Side chains at the interface of a minibinder and a Death-on-curing family protein

The target, a Death-on-curing family protein from Gammaproteobacteria: MDMRKIKMLTIEEVIKIHDDILNNSGGLAGLSLYKSLEAALNRAENYSFYEEVNDLFEIASIYCIAIAQGHLFNDGNKRTAFSVMYNFLEINGYELEAKSKIIVDVMLKVAEKKLTKKELSKWIKENVLTKIIRKQIIQ

The starting design, a minibinder of 79 residues: GLKINARQVSDDTLLIKMFVNKKQFPPGLSNEEILEAVVERVRAKFPDYDAESSAAPDPDNDNVLWVPIRLKRRGAASQ

Backbone model:
């Protein structure tokens, strides 16, 4: 049996997620430092290489923490961190669902270093839905 | 305009995640009034669904609301 590979986001995909968010909701788009974003993504990839597939929620947490805490973009780091985490989970078969106030409170705690990777991973695991529908395109 | 990107998670449930720019709405509306306008637009696009939604202000940008929306098909039992 071929081991299931975790699908990773590329640096270009992460930048596009950021730019789309800022263009649609406001703020100053743009990357603060490309090398810092590249280093953050490499850490996530290295984690998946050395860990089991079951670590999907920890990888999602690595993405979220790196972007929310790292000042990687000029603006919208919390929105981008959440959306990158959301899109990473989505391409791997999970949909994150929570109320807006809960999401914002979690993201504040992440940005303020009041939530560890393990705590965030647990919260994600408790709040995802497994996608069981083969079709999903509504615009 | 308002971009609505819905994801189907079951036969009867759709999820929408969006960030709303309050400046796209008339000045002086409350966050609740903006949420109601957004939900009205979503209901028009998905007329067979009931919407459950919430709004919270972005902690860094006063013009931004976080607006997750859950749509449940009317009359459906959970599956």
């Amino acid at each position: 049996m071929d081991m299931r590979k975790i699908k990773m986001l590329t640096i270009e995909e992460v930048i596009k997620i950021h730019d789309d968010i800022l263009n649609n909701s406001g703020g100053l788009a743009g990357l603060s430092l490309y090398k810092s974003l590249e280093a953050a993504l490499n850490r996530a990839e290295n984690y998946s290489f050395y860990e089991e597939v079951n670590d999907l929620f920890e990888i999602a947490s690595i993405y979220c923490i790196a972007i929310a805490q790292g000042h990687l973009f000029n603006d919208g780091n919390k929105r981008t961190a959440f959306s990158v985490m959301y899109n990473f989970l989505e391409i791997n078969g999970y949909e994150l669902e929570a109320k807006s106030k809960i999401i914002v409170d979690v993201m504040l705690k992440v940005a303020e270093k009041k939530l560890t990777k393990k705590e965030l991973s647990k919260w994600i695991k408790e709040n995802v839905l497994t996608k069981i529908i083969r079709k999903q395109i509504i615009q | 305009g308002l971009k609505i990107n819905a994801r189907q998670v079951s036969d009867d449930t759709l999820l929408i995640k969006m960030f709303v720019n309050k400046k796209q709405f008339p000045p002086g509306l409350s966050n609740e009034e903006i949420l109601e306008a957004v939900v009205e637009r979503v209901r028009a696009k998905f007329p067979d669904y009931d919407a459950e939604s919430s709004a919270a202000p972005d902690p860094d940008n006063d013009n931004v609301l976080w607006v997750p929306i859950r749509l449940k098909r009317r009359g459906a039992a959970s599956q």

The site was mostly helical, with an adjoining strand and loop running from target Glu95 to Lys99. The binder laid its strands across this surface, with Trp66 against target Lys78, Arg79, Phe82, Ile103, Val104 and Met107. A binder loop hydrogen-bonded to target Ser100, and its Asp58 and Asp60 formed salt bridges with target Arg79 and Lys78, respectively. Binding was never measured; all structures and outcomes here are computed predictions.

1. Changing binder Ala56 to Asn gave a large predicted loss against the starting design. This loop alanine had packed against target Ser100 and Lys101, with its backbone hydrogen-bonded to Ser100. With asparagine, the binder could not be placed reliably. A larger, polar group may be hard to accommodate so close to the target.

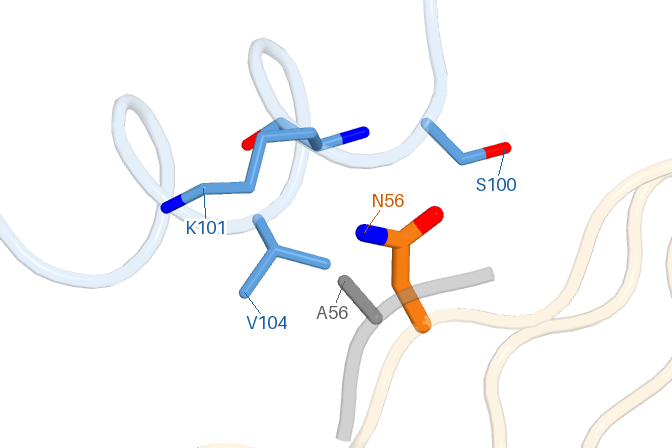
Binder Ala56 to Asn, with the old side chain gray, the new one orange, and target Ser100, Lys101 and Val104 blue. Only one of the repeated predictions is pictured each time, with dashes for its possible hydrogen bonds; the text follows the consensus of the predictions, so the two can differ.

2. Asp58 to Leu, in the same loop, ranked far lower than the running best. The aspartate had paired with target Arg79, and the variant had no dependable binding geometry. Leucine is roughly similar in shape but uncharged, so it probably left the arginine without a needed partner.

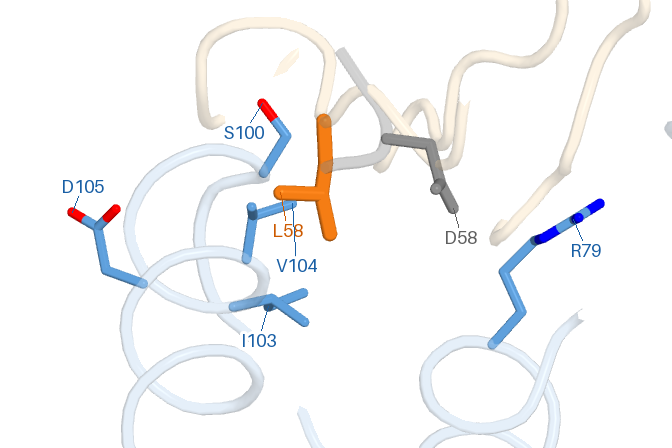
Asp58 to Leu, overlaid on the earlier pose, with target Arg79, Ser100, Ile103 and Val104.

3. The loop substitution Ala55 to Ser was predicted to be deleterious. Both residues made a backbone hydrogen bond to target Ser100, and the added hydroxyl found no partner on the target. The contacts did not explain the loss.

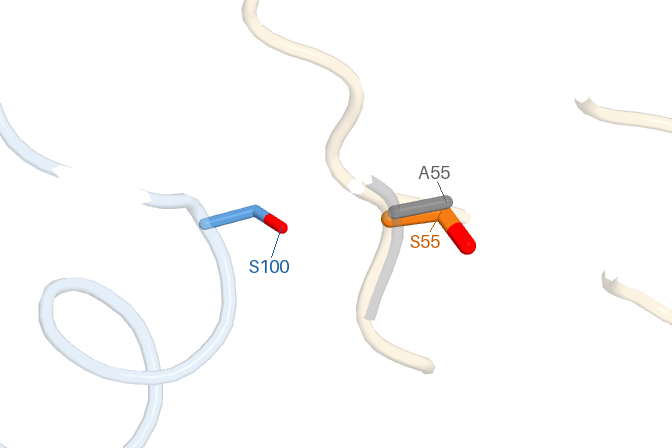
Ala55 to Ser beside target Ser100.

4. Asp58 to Glu was predicted to destabilize the complex greatly. Glutamate kept the charge that had paired with target Arg79, yet no trustworthy arrangement of the two proteins emerged. Together with the leucine result, this suggested that the position needed both the negative charge and the short reach of aspartate.

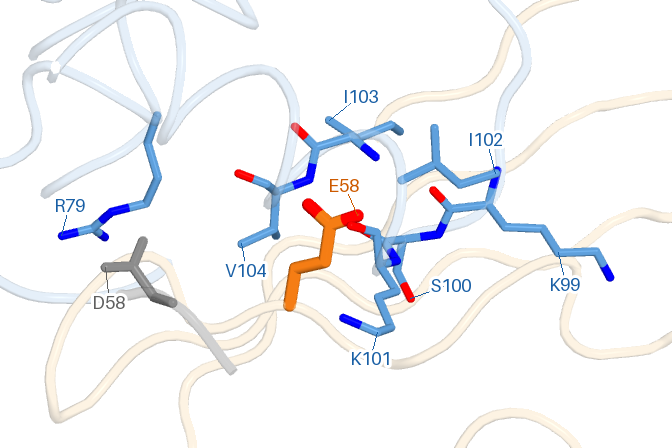
Asp58 to Glu, overlaid on the earlier pose, with target Arg79 and Lys99 through Val104.

5. Leu15 to Ala, on the binder's second strand, brought a large predicted gain and was carried forward. Leucine had lain against target Glu95 and Glu97, whereas alanine touched only Glu95. Meanwhile, binder Lys17 gained a salt bridge with Glu95, and binder Arg7 came to rest on target Tyr86. Trimming a hydrophobic group beside these acidic residues may have let its neighbors settle into better positions.

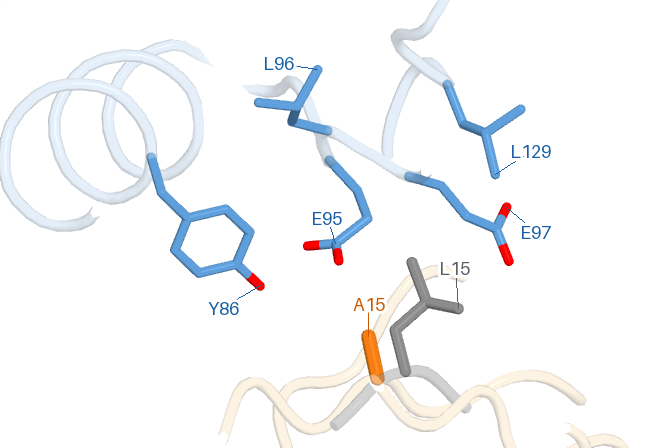
Leu15 to Ala with target Tyr86, Glu95, Glu97 and Leu129.

6. Asp11 to Glu was predicted to be neutral relative to the new running best and was not kept. Either acid packed against target Arg134 and formed a salt bridge with it, although binder Gln8 lost its contact with target Ile133. Unlike position 58, this loop position apparently had room for an extra methylene group.

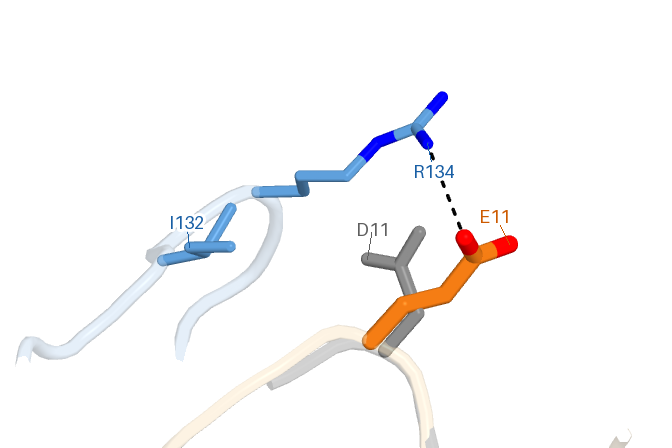
Asp11 to Glu near target Ile132 and Arg134.

7. With Phe19 to Pro, the design ranked far lower. The ring had reached from the second strand to target Ile21 and Arg79, and the variant's placement was uncertain. Proline removes that ring, restricts the backbone and lacks the amide hydrogen used in strand pairing, so both the sheet and the interface may have suffered.

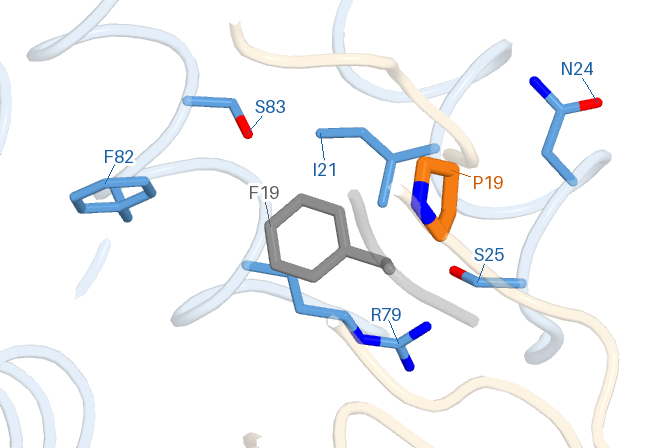
Phe19 to Pro, overlaid on the earlier pose, with target Ile21, Arg79 and Phe82.

8. Arg7 to Tyr, on the first strand, left the ranking essentially unchanged, and arginine stayed. Both side chains lay against target Tyr86 and Glu90 and hydrogen-bonded to target Asn87. Elsewhere, binder Arg70 stopped packing against target Glu97. Reach and a hydrogen-bonding tip seemed sufficient at position 7, even without a positive charge.

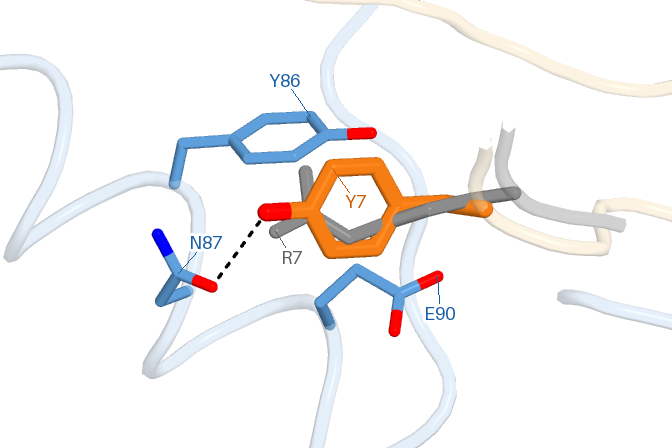
Arg7 to Tyr with target Tyr86, Asn87 and Glu90.

9. Val64 to Lys was predicted to be strongly deleterious. On the fourth strand, valine had fitted against target Ser25 and Arg79; with lysine, no reliable complex was obtained. The substitution put a long, positive side chain in place of a compact one that favors strands, so crowding and repulsion from the arginine were both plausible causes.

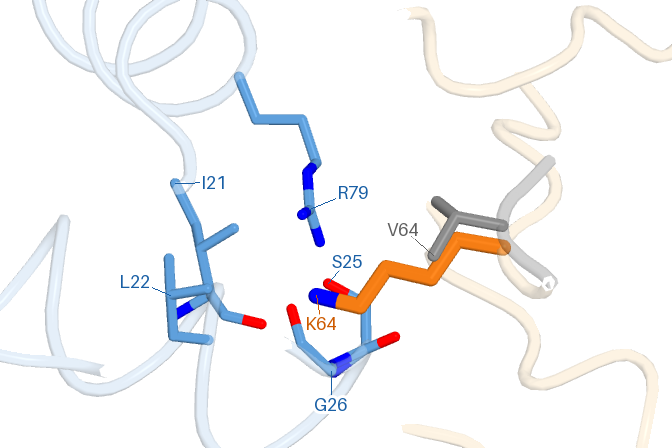
Val64 to Lys, overlaid on the earlier pose, with target Ile21, Ser25 and Arg79.

10. Ala56 to Lys produced a large predicted loss. Alanine's close fit against target Ser100 and Lys101 gave way to an uncertain placement of the binder. As with asparagine, added bulk and polarity were likely problems, perhaps compounded by the like charge of Lys101.

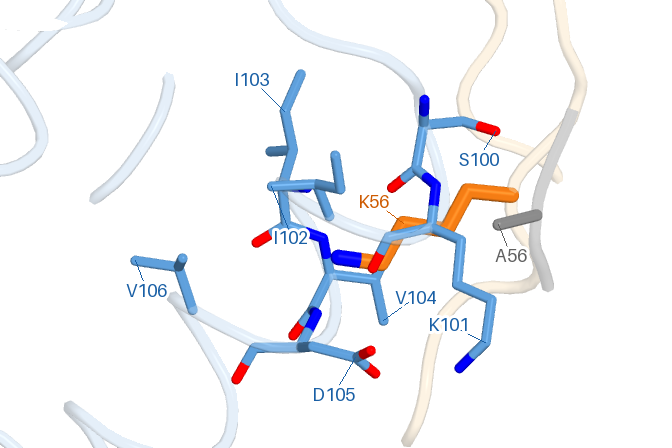
Ala56 to Lys, overlaid on the earlier pose, with target Ser100 through Val106.

11. Asn61 to Arg was predicted to destabilize the complex severely. This loop asparagine had only grazed target Gly26, Gly27 and Arg79, yet the variant could not be positioned with confidence. Such faint contacts did not explain the result, though a bulky cation might have disturbed the salt bridges made by binder Asp58 and Asp60.

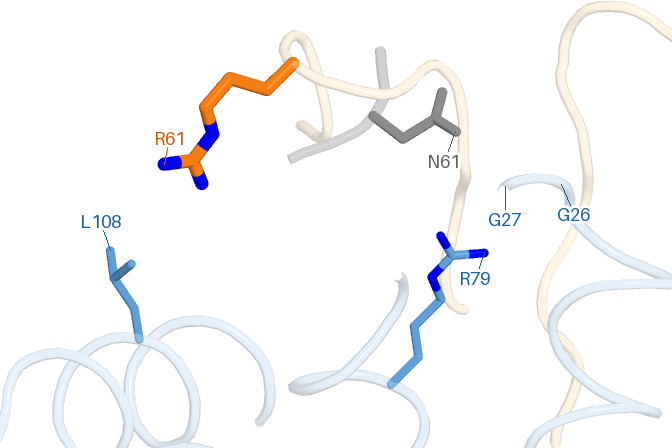
Asn61 to Arg, overlaid on the earlier pose, with target Gly26, Gly27, Arg79 and Leu108.

12. Lys17 to Phe ranked higher and joined Ala15 in the running best. From the second strand, lysine had touched target Tyr86, formed a salt bridge with target Glu95 and hydrogen-bonded to the backbone of target Leu96. Phenylalanine gave up the polar bonds and nestled among target Phe82, Tyr86 and Ile103, while binder Ser10 gained a contact with target Ile132. Covering the hydrophobic patch apparently outweighed the lost bonds.

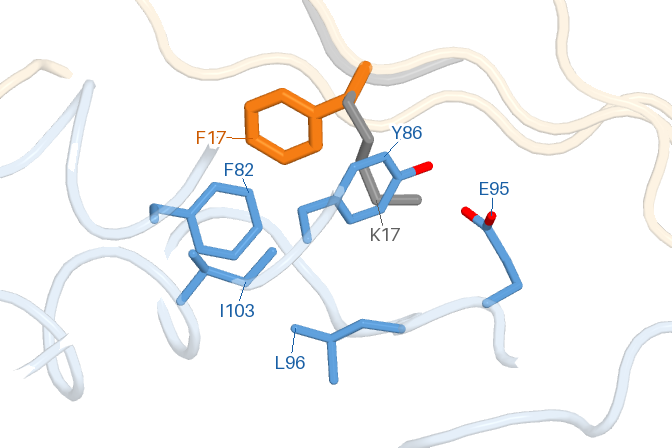
Lys17 to Phe with target Phe82, Tyr86, Glu95, Leu96 and Ile103.

13. Ala15 to Leu, restoring the original residue, was predicted to be neutral, so alanine remained. Leucine touched target Glu97 instead of Glu95. Binder Arg7 traded its hydrogen bond to target Asn87 for contact with Glu95, and binder Pro68 reached target Lys99. The contrast with trial 5 suggested that alanine's advantage had depended on binder Lys17, perhaps through its salt bridge. The value of a substitution can shift when a neighbor changes.

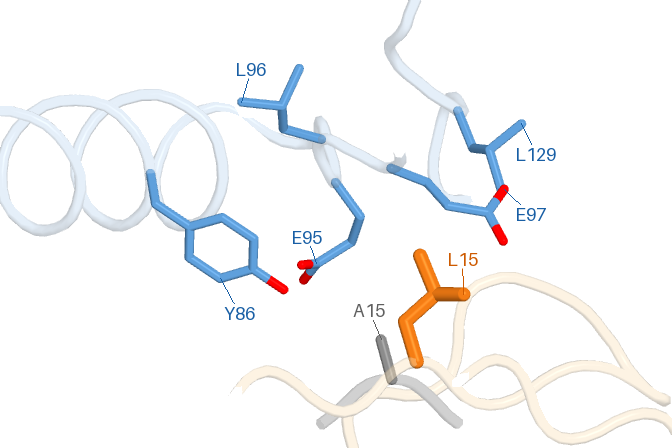
Ala15 to Leu with target Tyr86, Glu95, Glu97 and Leu129.

14. Ala56 to Gly ranked lower than the running best. Glycine kept the backbone hydrogen bond to target Ser100 but lost the packing against Ser100 and Lys101. Binder Ser54 and Ala55 each lost a hydrogen bond to that serine, although the backbone of binder Trp66 gained one, and binder Ser10 parted from target Ile132. Alanine's methyl group probably both filled space and steadied the loop.

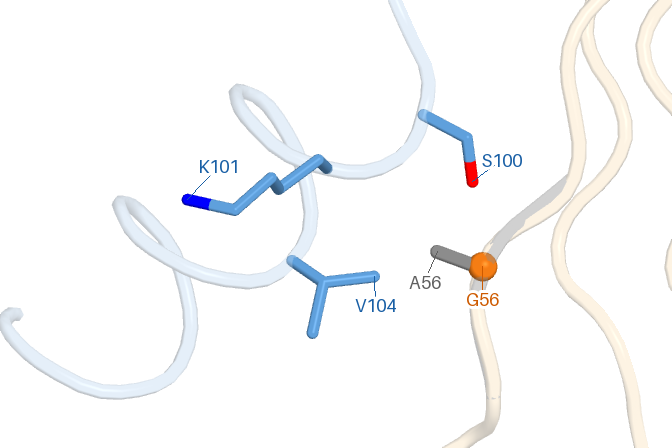
Ala56 to Gly beside target Ser100, Lys101 and Val104.

15. Phe17 to Met gave no clear predicted gain or loss, and phenylalanine was retained. Methionine still covered target Phe82 and Tyr86 but missed target Ile103, which binder Pro68 now touched. The contact between binder Ser10 and target Ile132 also disappeared. Position 17 therefore seemed to favor a sizeable hydrophobic group without requiring an aromatic ring.

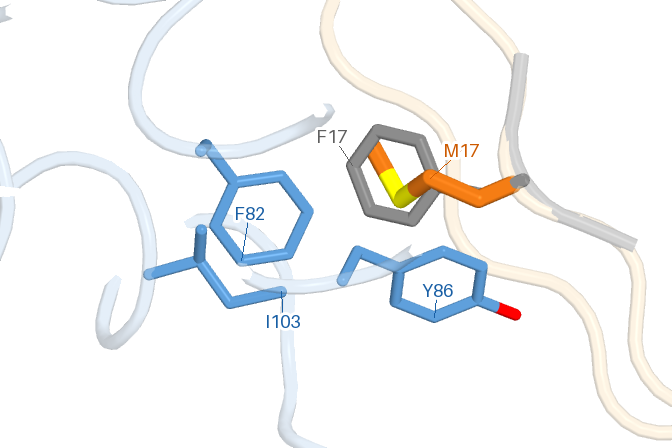
Phe17 to Met with target Phe82, Tyr86 and Ile103.

16. A predicted loss followed from Phe19 to Leu. Leucine still met target Ile21 and Arg79, and binder Pro59 gained contact with target Leu108, but binder Arg7 and Ser10 lost their packing against target Tyr86 and Ile132, respectively. A flat ring may cover the isoleucine and arginine better than a smaller, branched group. The loss was milder than with proline, consistent with leucine preserving the strand.

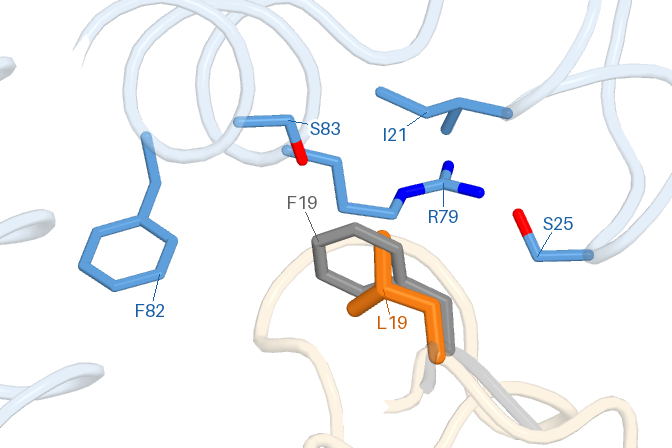
Phe19 to Leu with target Ile21, Ser25, Arg79 and Phe82.

17. Pro57 to Ala ranked about level with the running best and was not adopted. Each residue merely brushed target Val104. Although it lay between two sensitive loop positions, the proline ring appeared to contribute little.

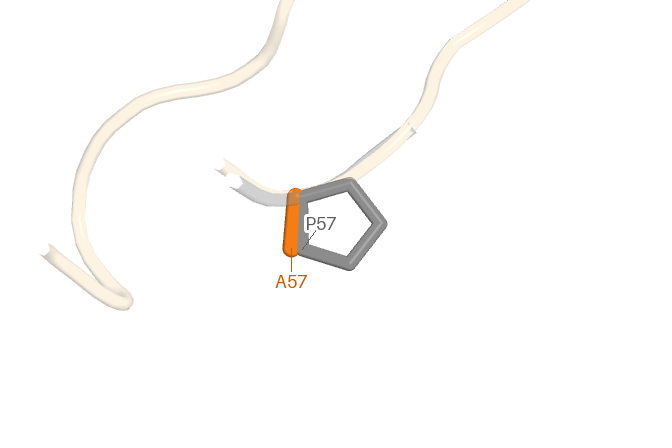
Pro57 to Ala, with no target residue close enough to be drawn.

18. Ala56 to Met was predicted to be deleterious. Methionine preserved the backbone hydrogen bond to target Ser100 and the packing against Ser100 and Lys101, and it also reached target Val104, while binder Pro59 picked up target Leu108. These added contacts did not account for the loss. Across the variants at this position, a nonpolar extension seemed less disruptive than a polar one, but a single methyl group fitted best.

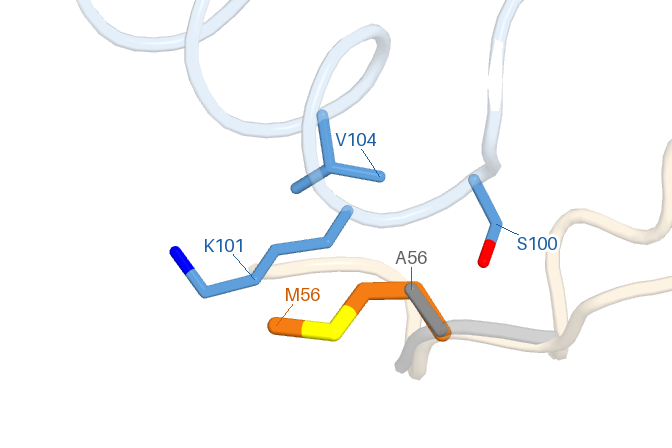
Ala56 to Met beside target Ser100, Lys101 and Val104.

The overall best design came from trial 12 and carried Leu15 to Ala and Lys17 to Phe. It ranked far higher than the starting design, and its interface was predicted with confidence.

Its sequence: GLKINARQVSDDTLAIFMFVNKKQFPPGLSNEEILEAVVERVRAKFPDYDAESSAAPDPDNDNVLWVPIRLKRRGAASQ

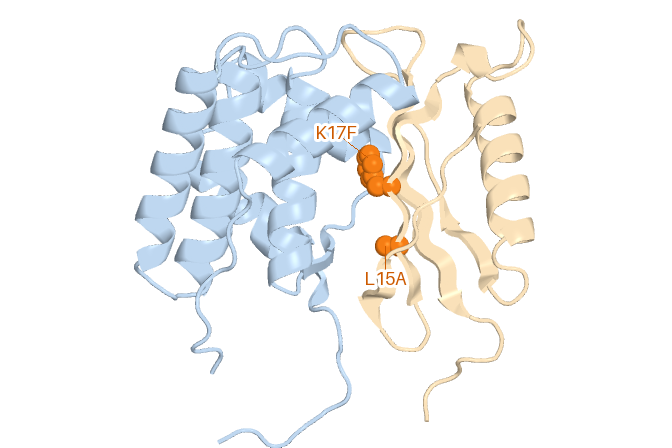
The whole final complex, with the target pale blue, the binder pale orange, and the side chains that differ from the start as orange spheres.

Against this target, the predictions favored hydrophobic side chains on the binder's strands, next to a closely fitted loop. Binder position 17 did best with phenylalanine or methionine over target Phe82 and Tyr86, and position 19 with phenylalanine against target Ile21 and Arg79. Compact Val64 was preferred to lysine. Alanine at position 15 helped greatly alongside Lys17, but leucine served about equally well alongside Phe17. In the loop, the predictions favored Ala55 and Ala56 beside target Ser100, and the short acid Asp58 opposite target Arg79. Binder Trp66 and the salt bridges from Asp60 and Arg70 persisted in the modelled interface, though their importance was not tested.

Binder positions 7, 11 and 57 each tolerated the one alternative tried. The predictions argued against positive side chains at positions 61 and 64 near target Arg79, proline in the strand at position 19, lengthening or neutralizing Asp58, and making Ala56 either larger or smaller.